# Reading a nanobody interface, one mutant at a time

The target is the [ribosomal protein bS18]-alanine N-acetyltransferase from Synechococcales: MVTGPAPLSLSDLAACLQLDQQALGGLWTESQWRTELQEASRPGVGLWQGEALVAMACGWLILDELHITVVAVDPQWRRLGLGQQVLAALLAEARGRAASRATLEVATGNGAARGLYARFGFRDAGIRRGYYRSGEDALIQWLDLRT

The starting binder is a 126-residue nanobody: QVQLQESGGGLVQAGGSLTLSCAVSGLTSRLDYMGWFRQAPGKEREFVAAIDLDVGSTYYTDSVKGRFTISRDNAKNTVFLQMNSLKPEDTAVYYCAAQGGVLSVMSPHYQPYNYWGQGTQVTVSS

The two are predicted to dock like this:
Amino acid sequence: MVTGPAPLSLSDLAACLQLDQQALGGLWTESQWRTELQEASRPGVGLWQGEALVAMACGWLILDELHITVVAVDPQWRRLGLGQQVLAALLAEARGRAASRATLEVATGNGAARGLYARFGFRDAGIRRGYYRSGEDALIQWLDLRT
Amino acid sequence: QVQLQESGGGLVQAGGSLTLSCAVSGLTSRLDYMGWFRQAPGKEREFVAAIDLDVGSTYYTDSVKGRFTISRDNAKNTVFLQMNSLKPEDTAVYYCAAQGGVLSVMSPHYQPYNYWGQGTQVTVSS
């Protein structure tokens, strides 16, 4: 049974590193994850199967904006609505902390993620050409959290 | 565990056509979408096309729209890139790539694809 969503903290470091490896191929080092999990302005939420972290959403609160830095699901747990659940929880946390807007970056070829974000009301705001190391563009999207 | 192998590259005259194939083996149920990338000599690798493996929606970079078509044969676990009206500027090593579980990453050092093929050379002579 999947449990959560629940806030991520430094005690979750090993689980975040594991999910990072499984879903992202090692996005951040242990030192970088420690910073993400220790900073009060960098909220993260996760979903759990037992002791395993199976989905996470992380962001940075800058002024009145949530800048979403990662939304990831363990590939073995995809297509179960977990990405939607962690994103909804992160947005709710940001609203509770008076954020008025949220932004994210999504690979232009990731149709499933773009479809999910459209259902949340994210709207296109620009393209960062060649943004990712792979050479793919990033679509920049914004959501008004006050509605 | 997921392995990708391209085939179908080669030499072709401008205006010609090629079909690239990407054979996918291993735990393919872990994948959300696949794409094609290319890298010309002395240039950065660039996105060409992607297909969502569930709903089948497709996306193409502007320079190939109307000429290239990405498709998938789920029964054979193969993704195709049909390349028509080829131009010398399409000359590159073409890579197949796949991804699962990633929805958003805000990092210019990240690449969104977990799995990559070895590449296949496409050369378009004028």

The site on the target includes strands carrying Thr69, Val71 and Glu105, a nonpolar patch at Leu24 and Leu27, and loops around Arg78, Asn110 and Tyr132. The nanobody reaches it with all three binding loops, chiefly CDR3, and some framework residues. Numbering runs sequentially along each chain rather than following an antibody scheme.

Every structure and binding outcome here comes from a prediction model, not from measurement. Each mutant is made from the current lead, the best nanobody so far, and compared with it.

## 1. Is the binder predicted to be weaker or stronger with lysine in place of Tyr113?

Much weaker. In the starting design, this CDR3 tyrosine hydrogen-bonds to the target's Glu136. Lysine could in principle pair with that acid, but the mutant has no reliable modelled pose, so the cause is unclear. Tyrosine stays.

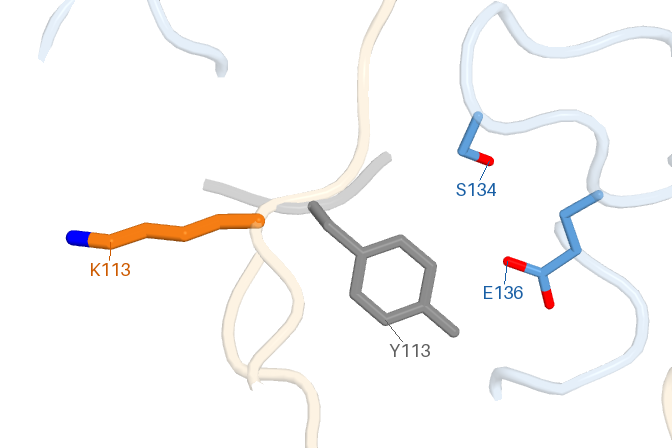
Lysine in place of Tyr113 near the target's Ser134 and Glu136, with the old side chain gray, the new one orange and target residues blue. In every panel, a dashed line is a polar contact in that particular model; the discussion ignores those that don't recur across predictions.

## 2. Is asparagine in place of Tyr110 likely to harm binding?

Yes, it is likely harmful. This CDR3 ring rests against the target's Leu24, Leu27 and Tyr132. The model cannot place the mutant with confidence, but a small polar amide is plausibly poor cover for such a greasy patch. The lead is unchanged.

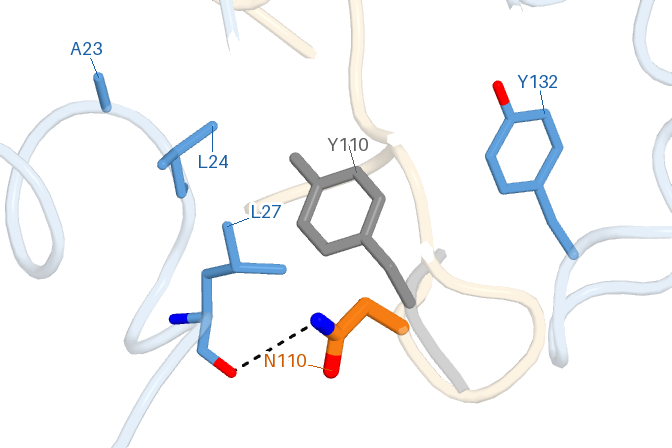
Asparagine in place of Tyr110, with the target's Leu24, Leu27 and Tyr132.

## 3. Would glutamate in place of Asp32 be an upgrade?

No, a predicted downgrade. Asp32, in CDR1, forms a salt bridge with the target's Arg78. Glutamate keeps the charge and adds a carbon, which may spoil the fit, though its pose is too uncertain to tell. Aspartate stays.

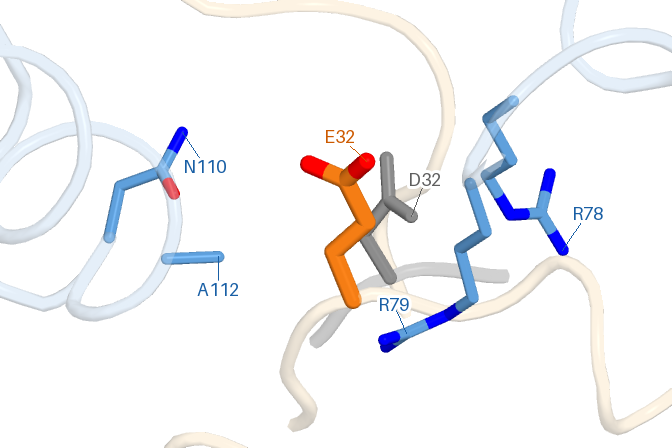
Glutamate in place of Asp32, near the target's Arg78 and Arg79.

## 4. Weaker or stronger: the binder with arginine in place of Tyr33?

Neither, as modelled. Both residues at this CDR1 position lie against the target's Gly109 and Asn110. Arginine adds a salt bridge to the target's Glu136, but the one from the nanobody's Asp62 to the target's Arg129 disappears. Gains and losses may cancel, and the substitution is dropped.

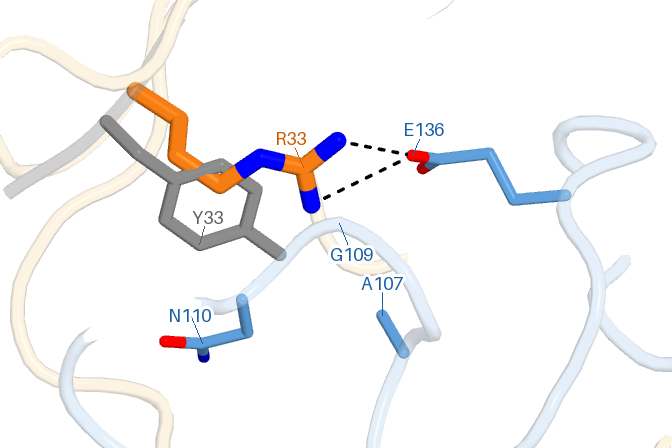
Arginine in place of Tyr33, with the target's Gly109, Asn110 and Glu136.

## 5. Is arginine in place of Met106 likely to hurt binding?

No, it is likely beneficial. Methionine, in CDR3, touches the target's Trp60, Thr69 and Glu105. Arginine gives up Trp60 and keeps the backbone bond to Thr69, while adding a salt bridge to Glu105 and a hydrogen bond to the target's His67. A long, positive side chain seems to suit these polar neighbors better. This mutant becomes the current lead.

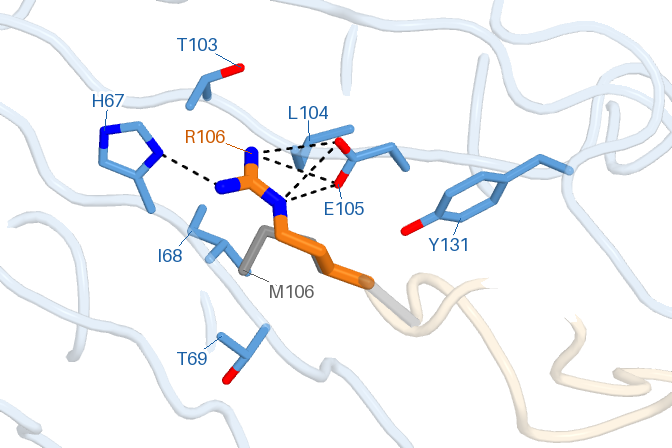
Arginine in place of Met106, with the target's His67, Thr69 and Glu105.

## 6. Suppose leucine goes in place of Gly101. Is that an upgrade?

No, a large predicted downgrade. This CDR3 glycine bonds backbone to backbone with the target's Val73. Such a close approach may leave no room for a side chain, although the mutant yields no dependable pose to check. Glycine stays.

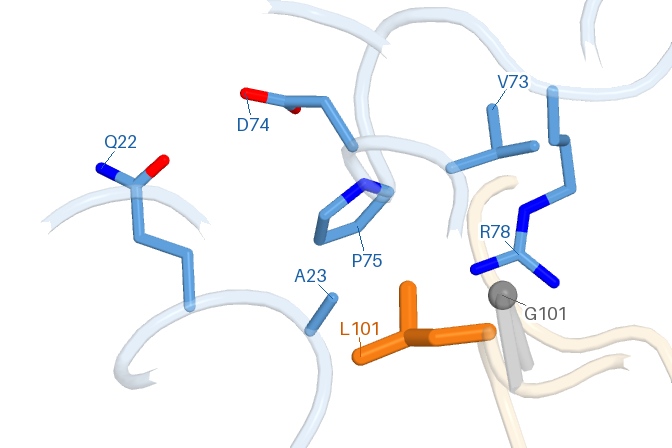
Leucine in place of Gly101, near the target's Ala23, Val73 and Arg78.

## 7. Weaker or stronger with serine in place of Tyr33 and isoleucine in place of Val102?

Stronger, the model predicts. Serine only grazes the target's Gly109, while the nanobody's neighboring Asp32 gains contact with the target's Ala112. In CDR3, isoleucine keeps valine's contact with the target's Leu24 and its backbone bond to Asn110. Less crowding at 33 or fuller packing at 102 could be responsible; the pair does not separate them. Both enter the current lead.

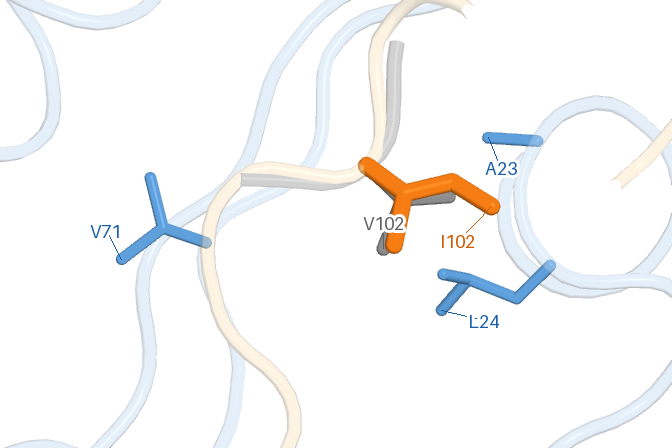
Isoleucine in place of Val102, with the target's Ala23, Leu24 and Val71.

## 8. Are aspartate in place of Ser29 and phenylalanine in place of Tyr110 likely to be harmful?

No, together they are likely neutral. In CDR1, serine's faint contact with the target's Arg79 gives way to a backbone bond with Arg78. Phenylalanine loses tyrosine's hydrogen bond to the target's Leu24 but still covers Leu24 and Leu27, and touches Tyr132. That hints that the ring matters more than its hydroxyl. Neither substitution is kept.

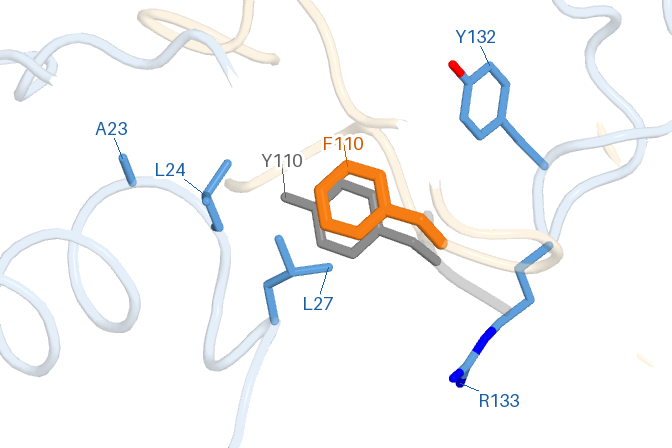
Phenylalanine in place of Tyr110, with the target's Leu24, Leu27 and Tyr132.

## 9. Would threonine in place of Leu103 and glycine in place of Asn114 be an upgrade?

No, a steep downgrade in the prediction. Leucine packs against the target's Val71 and Ala113 and bonds to Val71's backbone. Threonine instead meets the target's Leu24 and Asn110, and the nanobody's Gly101 loses its bond to the target's Val73. Glycine at 114 gives up asparagine's bond to the target's Ala23. CDR3 appears to slip, though either substitution could be to blame. Both are dropped.

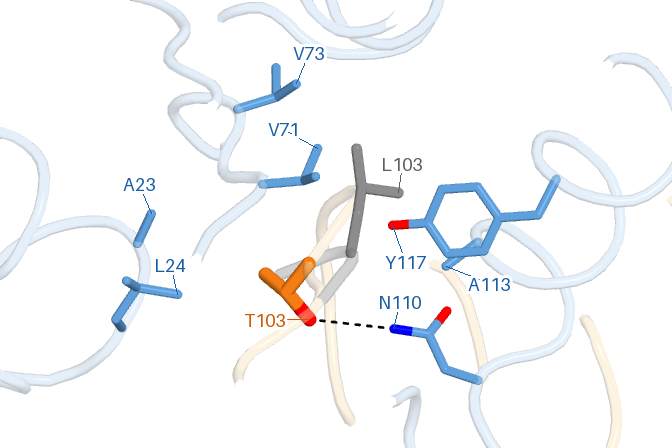
Threonine in place of Leu103, with the target's Leu24, Val71, Asn110 and Ala113.

## 10. Weaker or stronger: the binder with isoleucine in place of Ser104?

Far weaker, by prediction. This CDR3 serine hydrogen-bonds to the target's Tyr117 and to the backbone of its Glu105. Isoleucine touches more of the target, including Ile68, Val70 and Leu104, but makes neither bond. Extra bulk apparently cannot replace a well-placed hydroxyl, so serine stays.

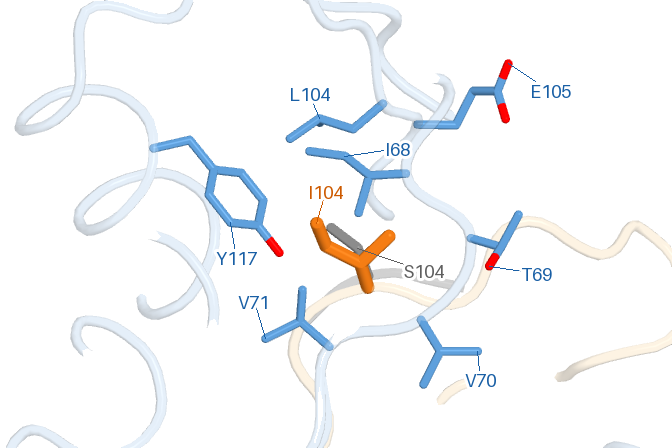
Isoleucine in place of Ser104, with the target's Val71, Glu105 and Tyr117.

## 11. Is aspartate in place of Ser107 likely to harm binding?

Yes, likely very harmful. Both residues make a backbone bond from CDR3 to the target's Tyr131, but aspartate also presses on the target's Leu27. A charge against a nonpolar side chain is probably costly, and the nanobody's Ser104 loses its bond to the target's Tyr117 as well. The lead stands.

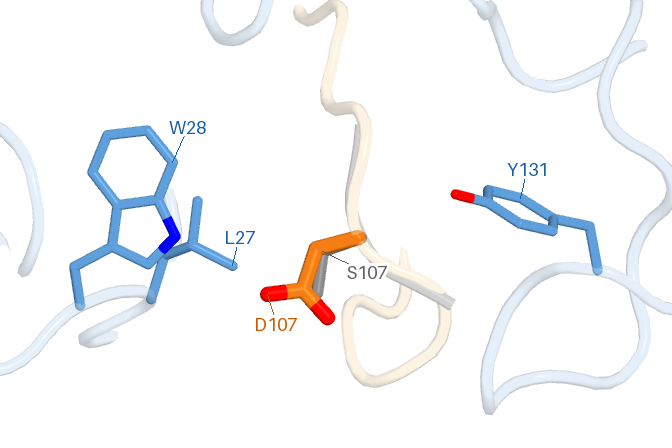
Aspartate in place of Ser107, with the target's Leu27, Trp28 and Tyr131.

## 12. Suppose asparagine goes in place of Asp52. Is that an upgrade?

No, a computed downgrade. This CDR2 aspartate hydrogen-bonds to the backbone of the target's Gly111 and Ala112, whereas asparagine hardly reaches them. They begin a helix, where exposed backbone NH groups often favor a negative charge, which may explain the difference. Aspartate stays.

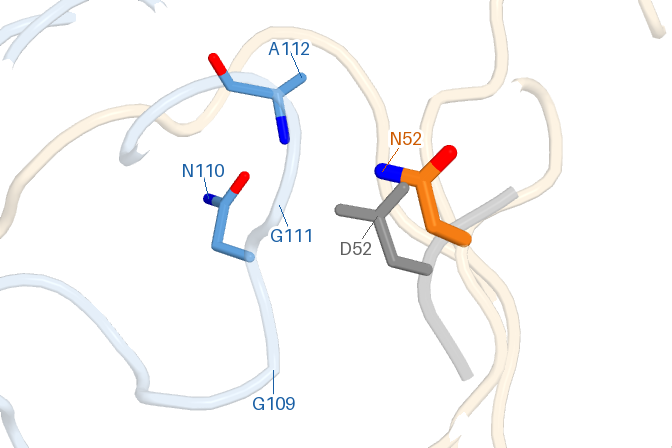
Asparagine in place of Asp52, with the target's Gly111 and Ala112.

## 13. Weaker or stronger with asparagine in place of Ser33?

Stronger, as modelled. Where serine only brushes the target's Gly109, asparagine hydrogen-bonds to the target's Asn110 and the backbone of Gly111 and Ala112. Its amide seems to have the right reach for this turn. The gain comes even though the nanobody's Tyr113 lets go of the target's Glu136. This mutant is now the current lead.

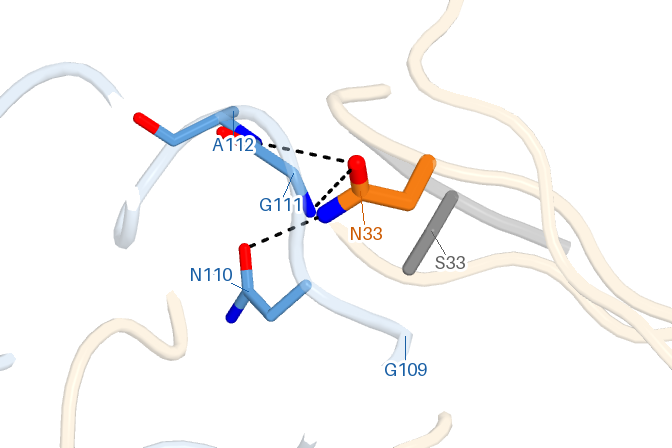
Asparagine in place of Ser33, with the target's Asn110, Gly111 and Ala112.

## 14. Are valine in place of Pro108 and lysine in place of Tyr110 likely to be harmful?

Yes, likely severely so. Valine keeps proline's contact with the target's Tyr131, though the nanobody's His109 loses its backbone bond there. Lysine retains the target's Leu27 and bonds to Gly26, but abandons Leu24 and Tyr132. Losing the ring fits mutant 2, yet losing proline's stiffness may also count. Neither is kept.

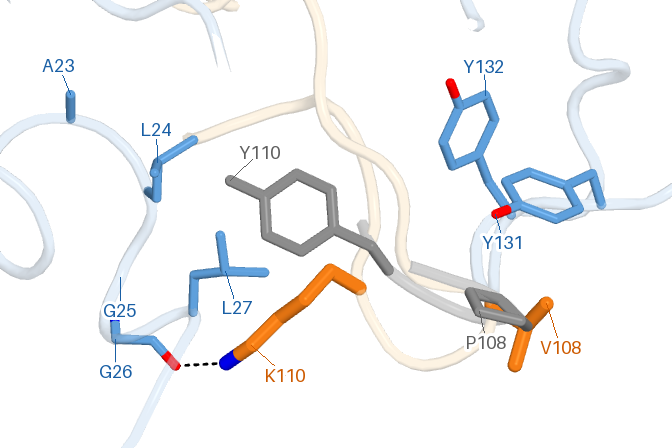
Valine in place of Pro108 and lysine in place of Tyr110, with the target's Leu24, Leu27, Tyr131 and Tyr132.

## 15. Would glutamine in place of Arg30 and tyrosine in place of Leu31 be an upgrade?

No, an expected downgrade. In CDR1, position 30 still touches the target's Pro75, and position 31 keeps its backbone bond to the target's Arg78. The contacts do not explain the decline, and both substitutions are dropped.

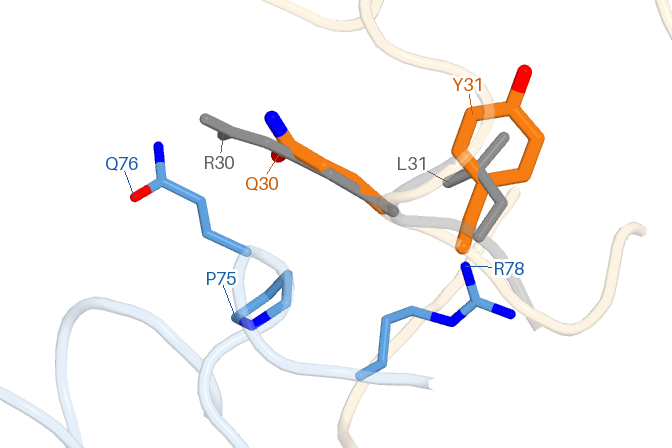
Glutamine in place of Arg30 and tyrosine in place of Leu31, with the target's Pro75, Gln76 and Arg78.

## 16. Weaker or stronger: the binder with phenylalanine in place of Ser104?

Much weaker in the model. The ring lies against the target's Ile68, Thr69 and Leu104, but serine's bonds to the target's Glu105 and Tyr117 vanish. The nanobody's Ile102 and Val105 lose backbone bonds too. As with isoleucine, this spot seems to need something small and polar. Serine stays.

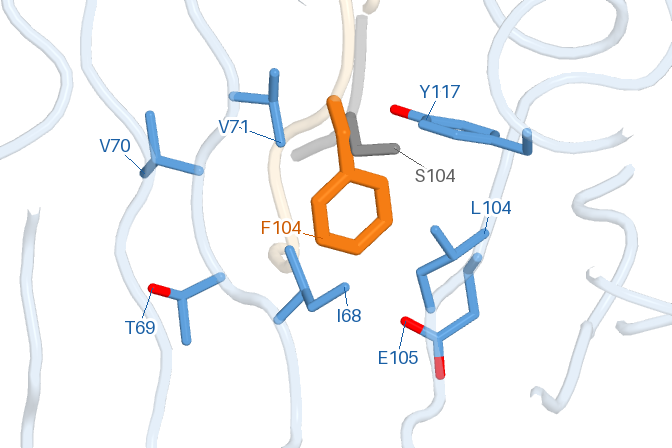
Phenylalanine in place of Ser104, with the target's Ile68, Leu104, Glu105 and Tyr117.

## 17. Is tyrosine in place of Asn33 likely to harm binding?

Yes, likely by a wide margin. The original ring again lies against the target's Gly109 and Asn110, but asparagine's bonds to Asn110, Gly111 and Ala112 are gone. Those bonds probably matter more than packing here. Asparagine stays.

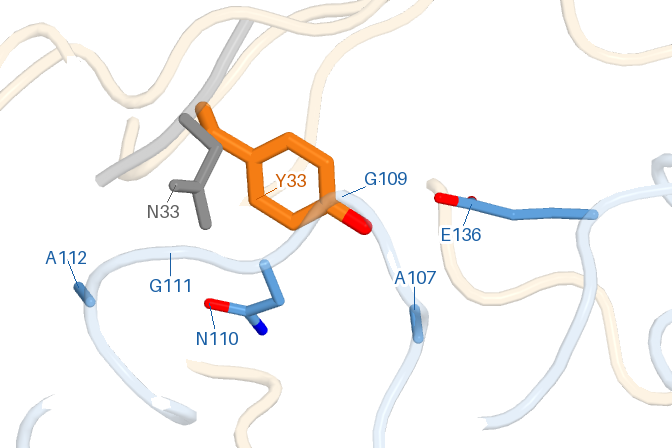
Tyrosine in place of Asn33, with the target's Gly109, Asn110, Gly111 and Ala112.

## What this target wants

The best design is mutant 13, with asparagine in place of Tyr33, isoleucine in place of Val102 and arginine in place of Met106. It has a confidently modelled interface and is predicted to bind far better than the start.

Its sequence is: QVQLQESGGGLVQAGGSLTLSCAVSGLTSRLDNMGWFRQAPGKEREFVAAIDLDVGSTYYTDSVKGRFTISRDNAKNTVFLQMNSLKPEDTAVYYCAAQGGILSVRSPHYQPYNYWGQGTQVTVSS

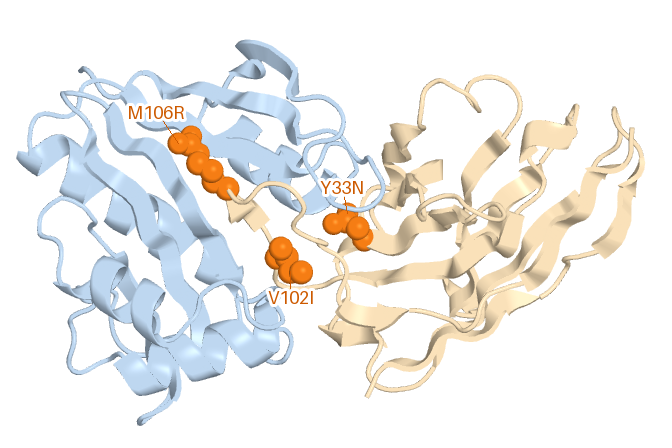
The final complex, with the target pale blue, the nanobody pale orange and side chains that differ from the start as orange spheres.

The predictions favor a CDR3 whose backbone pairs with the target's Thr69, Val71 and Val73. Along that loop they favor glycine at 101, small polar serines at 104 and 107, and arginine at 106 facing the target's Glu105. Tyrosine is preferred to lysine at 113. Nonpolar residues at 102 and 103 and an aromatic ring at 110 appear to suit the target's Leu24, Leu27 and Val71, though much of that evidence comes from paired substitutions.

In the other loops, the predictions favor asparagine at 33 and aspartate at 52 beside the target's Asn110 to Ala112, and aspartate at 32 against its Arg78. They argue against bulk at 101 or 104, a negative charge at 107, and trading the ring at 110 for a polar side chain. Even conservative swaps of the aspartates at 32 and 52 come at a predicted cost.